The target was a putative bacterial acetyltransferase of 171 residues. Its site centred on a helix carrying both charged and small nonpolar side chains, together with neighbouring strands and loops.

Target sequence: MDIRDATAADIDGILAIYNDAVAHTTAIWNETLVDRDNRLAWLTARTEAGYPVLVAVDSAGAVLGYASFGDWRAFDGYRHTVEHSVYVRADARGGGIGRALMEALIARARALGKHVMVAGIDAENAASLKLHAALGFKAVGHLPEVGVKFGRWLDLAFLQLILDPPGTPAR

The binder was a 117-residue nanobody, numbered sequentially rather than by an antibody scheme.

Starting sequence: QVQLVESGGGLVQPGGSLRLSCAASRSIPDFYRMGWYRQAPGKERESVASHYSNGYIYYADSVKGRFTISRDNAKNTVYLQMNSLKPEDTAVYYCTTFDNNQQPISWGQGTQVTVSS

A model of the two together, with the target as the first chain:
């Protein structure tokens, strides 16, 4: 298993993982599937903004998972904070791929000089909560019933990692 | 869902100019990134120009100095002024919008630009 920056050649694998998450999980609180052009535009927009999209690939080049981050919020005061997500192919979960992706992604956030990483996670997603806790993220918020999927209310948990030592913000 | 409609494409000689317009069916929040992408035959779609919410403007190296993106939020419209056109600029041009997390929100069906003698 190798972790590297995604290219357009990885889009079909990313698309499959994204759409499976939309159709079958609460990782994405939307029920509308997307096409290849959607994920290619997303990859291009992340790369143009200077943000990584990392893939975990097997020896045959098949995408086992991916992770990325983007801006937390639009106003310039948030420029040191990113929001991330990590996805592992359903048949590849439990083998440490999510951890390896997140460790690489955290390293990239530090290299870009980011101060905070945030994740919004379904409060019932025990596996994701456990993974983030193991990486040093702290639960910092709980928003009951702010989402809906599959006909039921969903609670949102916010998890946070502060990446650099305390100090005065960079410009 | 916001509908985006591109217009202004056509056939033009090398060195000529075109102005593309992209009209949105409803108001687009100021904090959305808006941009133009293009796809030439046999190539992947590429970013041409983007207007970021903070006022930053991106141009691909191949178009810098020749193309100008502008945004009129009152008219829900983005423009691409294309000057000094080259055969290499021949492509279908797509208008797109993205949220602050780089998720694509909408894009149109595209408008053809052909630069040939």

All structures and binding changes here were computed, and none was measured experimentally. In the starting model, CDR3 lay along target residues N38 to R46, while binder R33, S47, S50, Y52 and Y58 gathered around target E48. Framework residues E44 and R45 formed salt bridges with target R36 and D37. Each design was made from, and compared with, the best one so far, called the reference. Substitutions always refer to the binder.

Y52Q with P104A sent computed binding sharply down. In CDR2, Y52 had hydrogen-bonded to target E48, and in CDR3, P104 had rested against target N38, A41 and W42. Glutamine has a shorter reach and alanine lacks proline's rigid ring, but the variant could not be placed reliably, leaving the cause open.

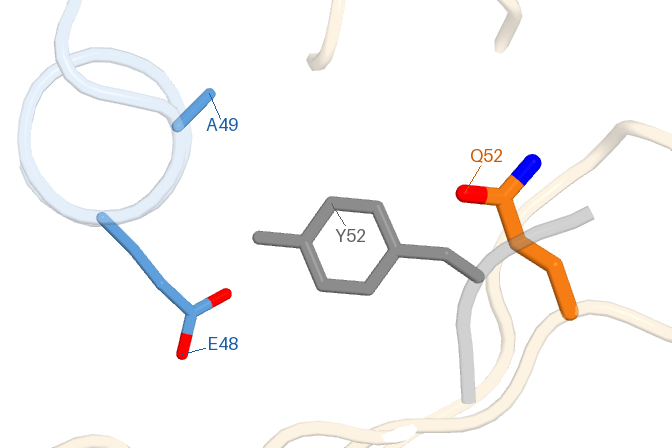
Y52Q overlaid on the reference pose near target E48 and A49, with the old side chain gray, the new one orange and target residues blue. Only one of the repeated predictions is pictured each time, with dashes for its possible hydrogen bonds; the text counts only contacts that most of the models share.

Pairing N101L with P104A was predicted to impair binding severely, and no dependable complex emerged. N101, in CDR3, had hydrogen-bonded to target R46 through both backbone and side chain, and a leucine side chain cannot do so. P104A recurred here, making it a suspect, though it was never tested alone.

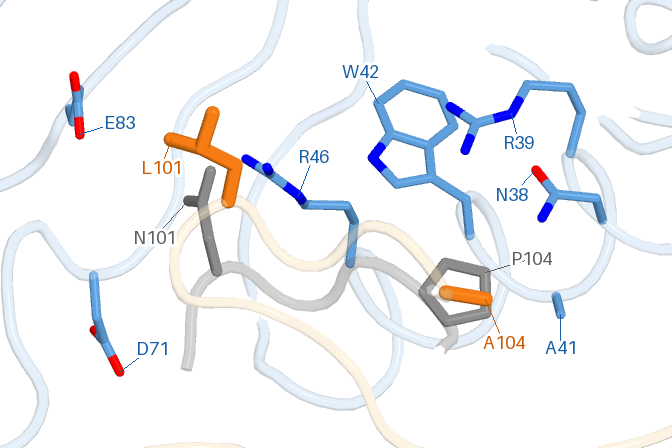
N101L and P104A beside target N38, A41, W42 and R46.

With Y58R and N101R, computed binding fell steeply. The substitutions replaced a CDR2 ring lying against target E48 and the asparagine bonded to target R46. Arginine might have been expected to suit the glutamate, but the model settled on no convincing arrangement.

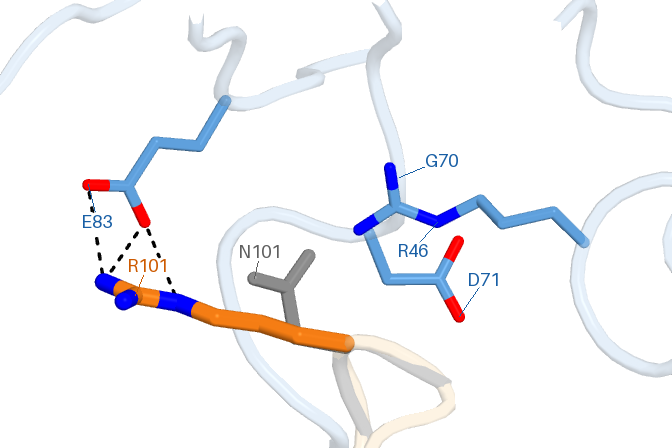
N101R near target R46, D71 and E83.

N100K and Q103H, both in CDR3, lowered computed binding. K100 traded packing on target A74 for a salt bridge with target E83, while H103 kept the hydrogen bond to target R39 and added contact with W42. However, binder N101 lost its side-chain bond to target R46, and binder P104 slipped off target A41. Those losses may have outweighed the gains.

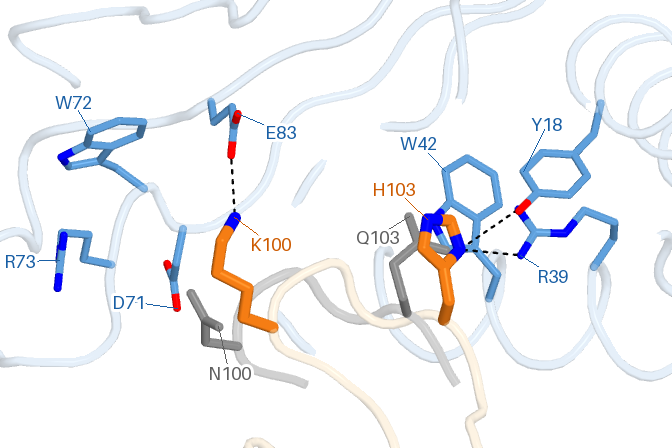
N100K and Q103H among target R39, W42, D71 and E83.

A large drop in computed binding followed R33S with N100E, which left the binder's position uncertain. R33, in CDR1, had contacted target A45 and formed a salt bridge with E48, which serine cannot replace. N100E also put a negative charge near the target's acidic D71 and E83, so either could have been responsible.

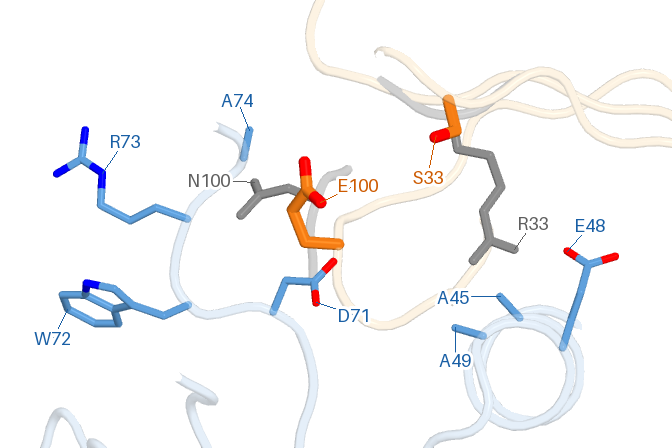
N100E and R33S overlaid on the reference pose near target A45, E48, D71 and A74.

Y52H plus P104N was predicted to weaken binding greatly, with no trustworthy pose. Histidine may have been too short to preserve the bond to target E48. Asparagine, polar and more flexible than proline, was plausibly a poor match for target A41 and W42.

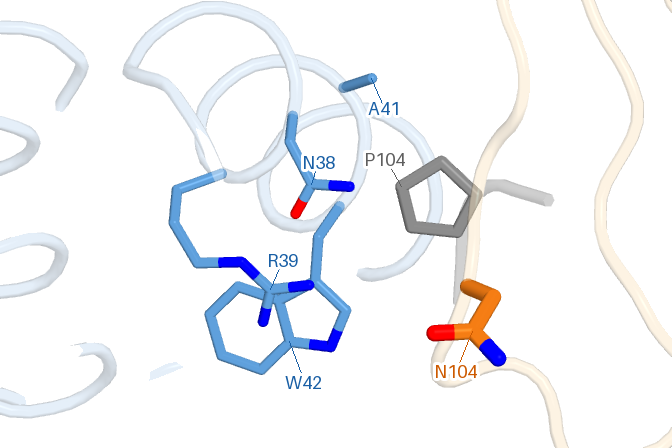
P104N overlaid on the reference pose beside target N38, A41 and W42.

For Y52N with N100M, computed binding again went far down. The tyrosine bonded to target E48 and the asparagine touching target A74 were both replaced, and no reliable interface remained to inspect. Every design that shortened residue 52 had fared badly, though always alongside another substitution.

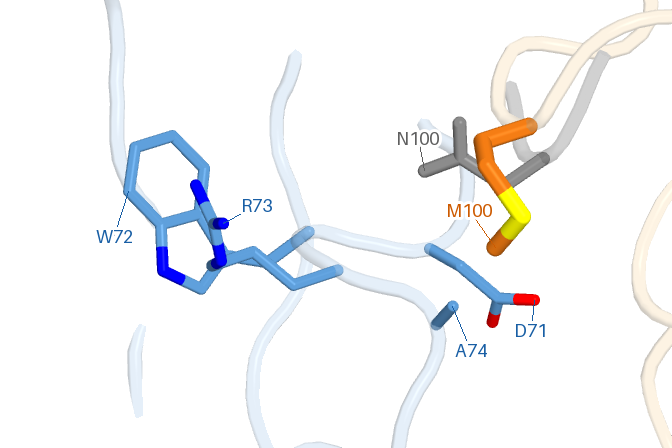
N100M near target D71, W72, R73 and A74.

Y58F with Q102L was predicted to improve binding, and this design became the reference. F58 still lay against target E48, so the hydroxyl appeared unnecessary for that contact. In CDR3, L102 gave up glutamine's hydrogen bond to target R46 and its contact with Y51, but kept packing on A45 and R46. Leucine plausibly suited the methyl group and arginine stem there. Elsewhere, binder Y32 gained a hydrogen bond to target D71, and binder Y37 one to the backbone of target A41, while binder F31 left target A74.

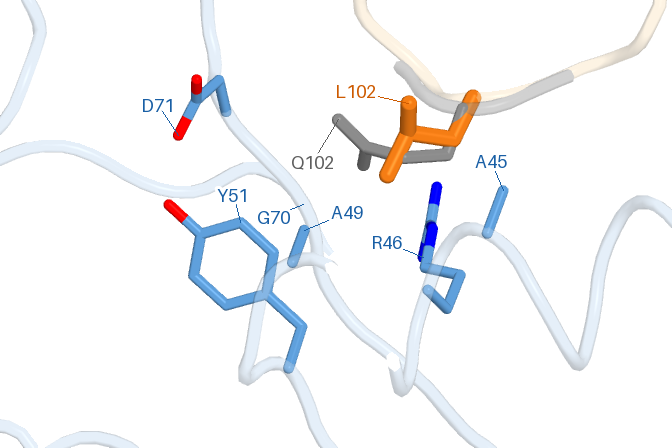
Q102L beside target A45, R46, A49 and Y51.

R33S combined with L102G brought computed binding far below the new reference. Serine removed the salt bridge to target E48, and glycine removed the side chain covering target A45 and R46. Without a credible complex, the two effects could not be separated.

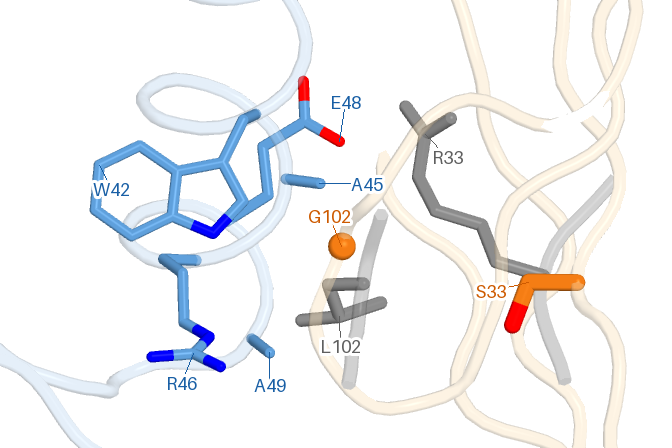
L102G and R33S near target A45, R46 and E48.

Computed binding went down with F58Y and L102H. Y58 packed on target E48 as before, and H102 restored the hydrogen bond to target R46 and the contact with Y51. Yet the bonds from binder Y32 and Y37 disappeared. Like the original glutamine, a polar residue at 102 thus accompanied poorer predicted binding, although position 58 had changed too.

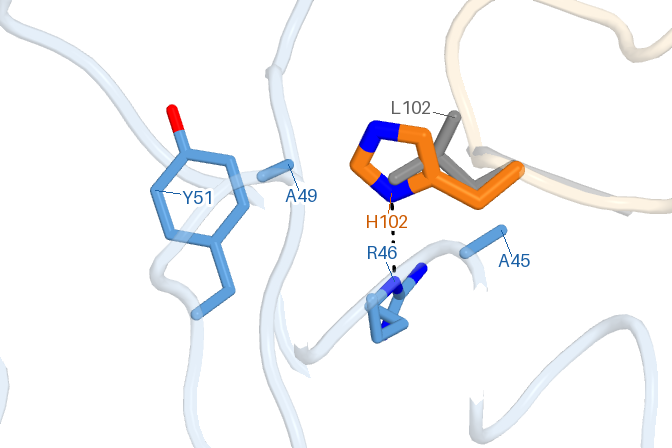
L102H beside target A45, R46 and Y51.

Y32R and Q103V together were predicted to impair binding. In CDR1, R32 turned the hydrogen bond with target D71 into a salt bridge. V103, short and nonpolar, lost the hydrogen bond to target R39 and only grazed R39 and W42, which seemed the likelier cost.

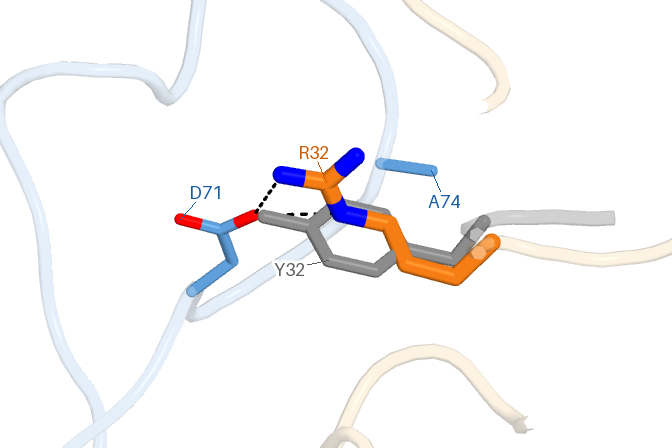
Y32R near target D71 and A74.

Y52R with N101R left computed binding essentially unchanged, and the reference was retained. R52 left target E48 and A49 for a salt bridge with D71. R101 kept its backbone bond to target R46 and added a salt bridge with E83. These gains may have been offset by the loss of hydrogen bonds from binder Y32, Y37 and S50. The result also showed that N101R could be tolerated in some settings.

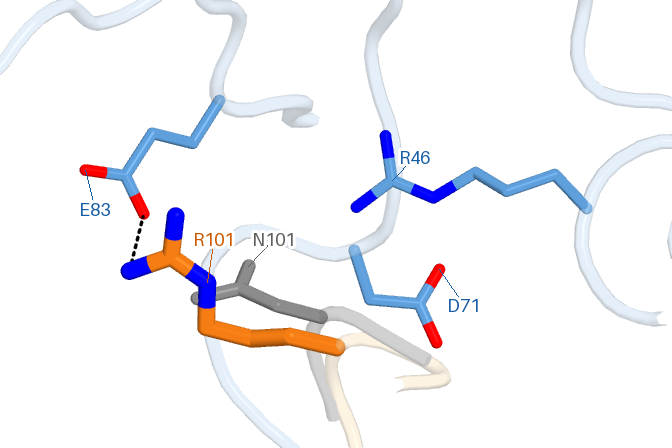
N101R among target R46, D71 and E83.

The combination of F58Y and Q103L cut computed binding drastically, leaving no well-defined pose. Tyrosine at 58 had lain against target E48 in earlier complexes, so suspicion fell more on leucine, which, like valine, could not hydrogen-bond to target R39.

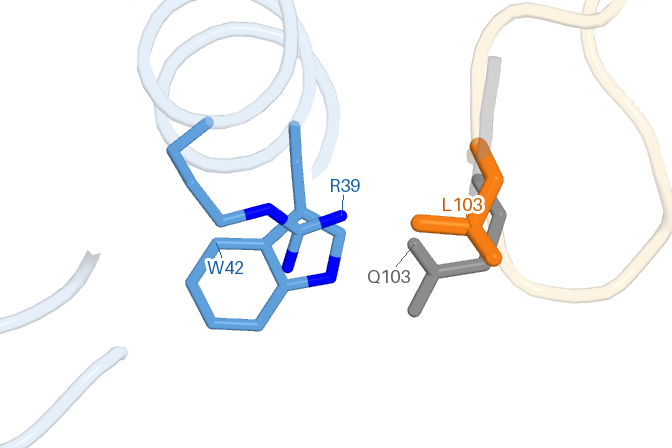
Q103L beside target R39 and W42.

F58D with F98G was predicted to impair binding heavily, and the binder could not be positioned with confidence. Aspartate put a like charge beside target E48, where a ring had packed. Glycine removed the CDR3 ring covering target A41 and A45, whose small side chains leave room for a bulky partner.

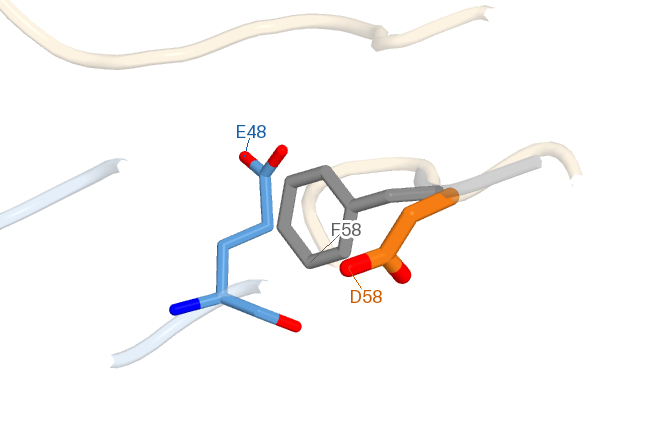
F58D overlaid on the reference pose beside target E48.

Computed binding went up with Y32R and N101H, and both were carried forward in a new reference. R32 again formed a salt bridge with target D71, and H101 preserved the backbone bond to target R46. Binder Y52 and Y56 gained hydrogen bonds to the target backbone at A45 and E48, respectively. The contrast with the earlier Y32R design suggested that Q103V had been harmful, that N101H helped, or both.

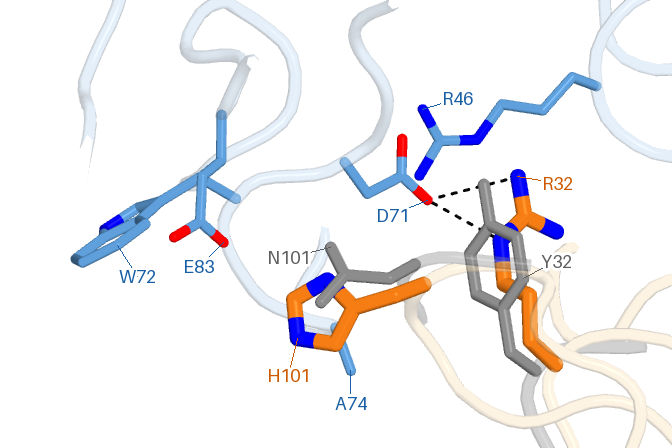
N101H and Y32R near target R46, D71 and E83.

R33A with Q103E was predicted to improve binding further, making this design the reference. E103 converted the hydrogen bond with target R39 into a salt bridge and packed against W42, a good chemical match for an arginine beside a tryptophan. A33 made no lasting target contact, and the bonds from binder Y37 and Y56 to the target backbone were lost. The salt bridge from R33 to target E48 was therefore dispensable here, and its loss alone might not explain the R33S results.

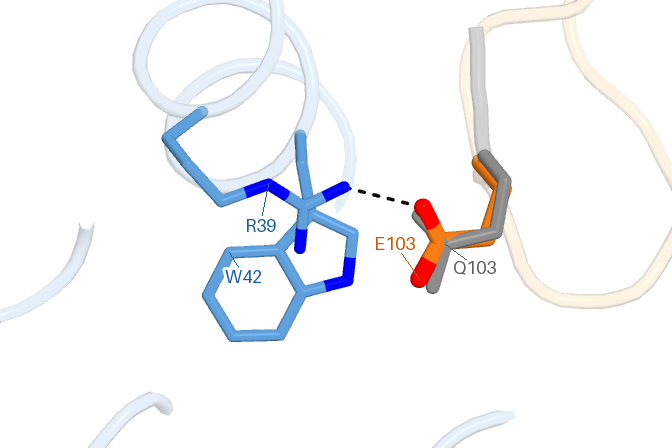
Q103E beside target R39 and W42.

E103R and P104Y caused computed binding to plunge, and no reliable complex was found. Arginine placed a positive charge opposite target R39, where glutamate had paired with it. Tyrosine may also have been too large for proline's place against target N38, A41 and W42.

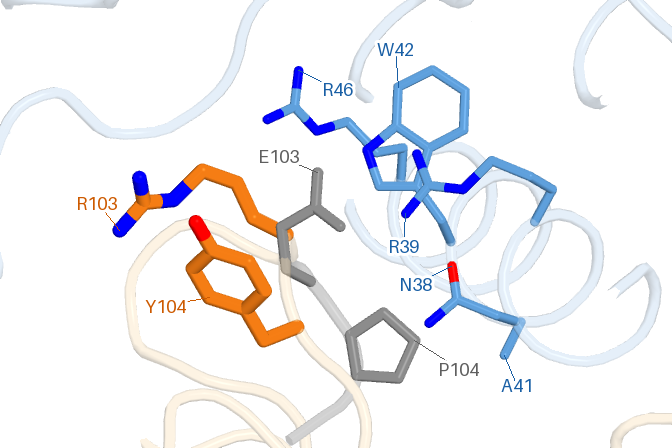
P104Y and E103R overlaid on the reference pose near target N38, R39, A41 and W42.

F98I together with L102G was predicted to bind much more weakly and gave no settled pose. Both reduced the nonpolar surface over target A45, with residue 98 also covering A41 and residue 102 covering R46. Isoleucine's own effect remained unknown, since L102G had also appeared in another very poor design.

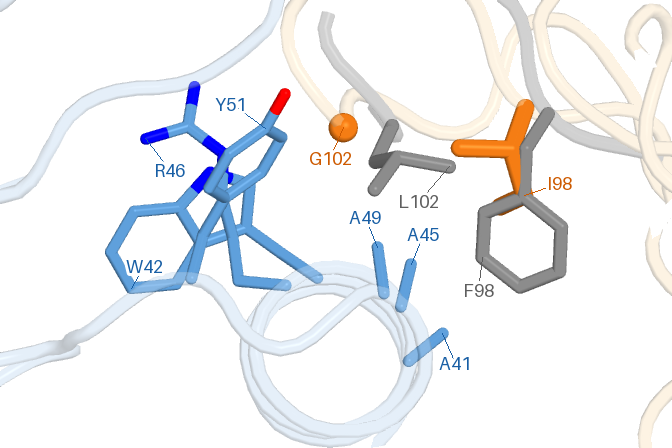
L102G and F98I near target A41, A45 and R46.

The best design overall carried Y32R, R33A, Y58F, N101H, Q102L and Q103E. Its modelled interface was confident, and its computed binding was far above that of the start.

Final sequence: QVQLVESGGGLVQPGGSLRLSCAASRSIPDFRAMGWYRQAPGKERESVASHYSNGYIFYADSVKGRFTISRDNAKNTVYLQMNSLKPEDTAVYYCTTFDNHLEPISWGQGTQVTVSS

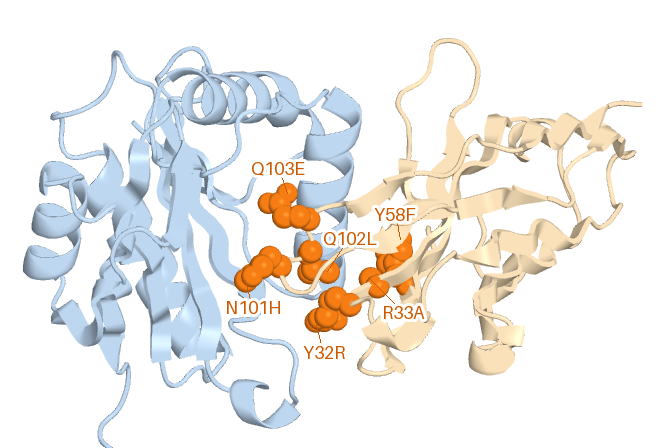
The final complex, with the target pale blue, the binder pale orange and side chains that differ from the start shown as orange spheres.

Because substitutions came in pairs, individual preferences remained inferences. The predictions favored nonpolar cover along the target helix: binder F98 over A41 and A45, binder L102 over A45 and R46, and the compact binder P104 against N38, A41 and W42. Around that patch they favored complementary charges, with binder E103 facing target R39, binder R32 facing target D71, and the untested framework pair E44 and R45 facing target R36 and D37. Target E48 was well served by neutral hydrogen-bond donors at binder S47, S50 and Y52 and by the ring of F58, without needing arginine at 33. Binder H101 bonded to target R46 and the backbone of D71.

The predictions disfavored designs with glycine at binder 98 or 102, a replacement for P104, a shorter residue at 52, a charge at 58, or a nonpolar or positive side chain at 103. No design that replaced N100 improved, and new salt bridges to target E83 brought no computed gain when existing contacts were lost.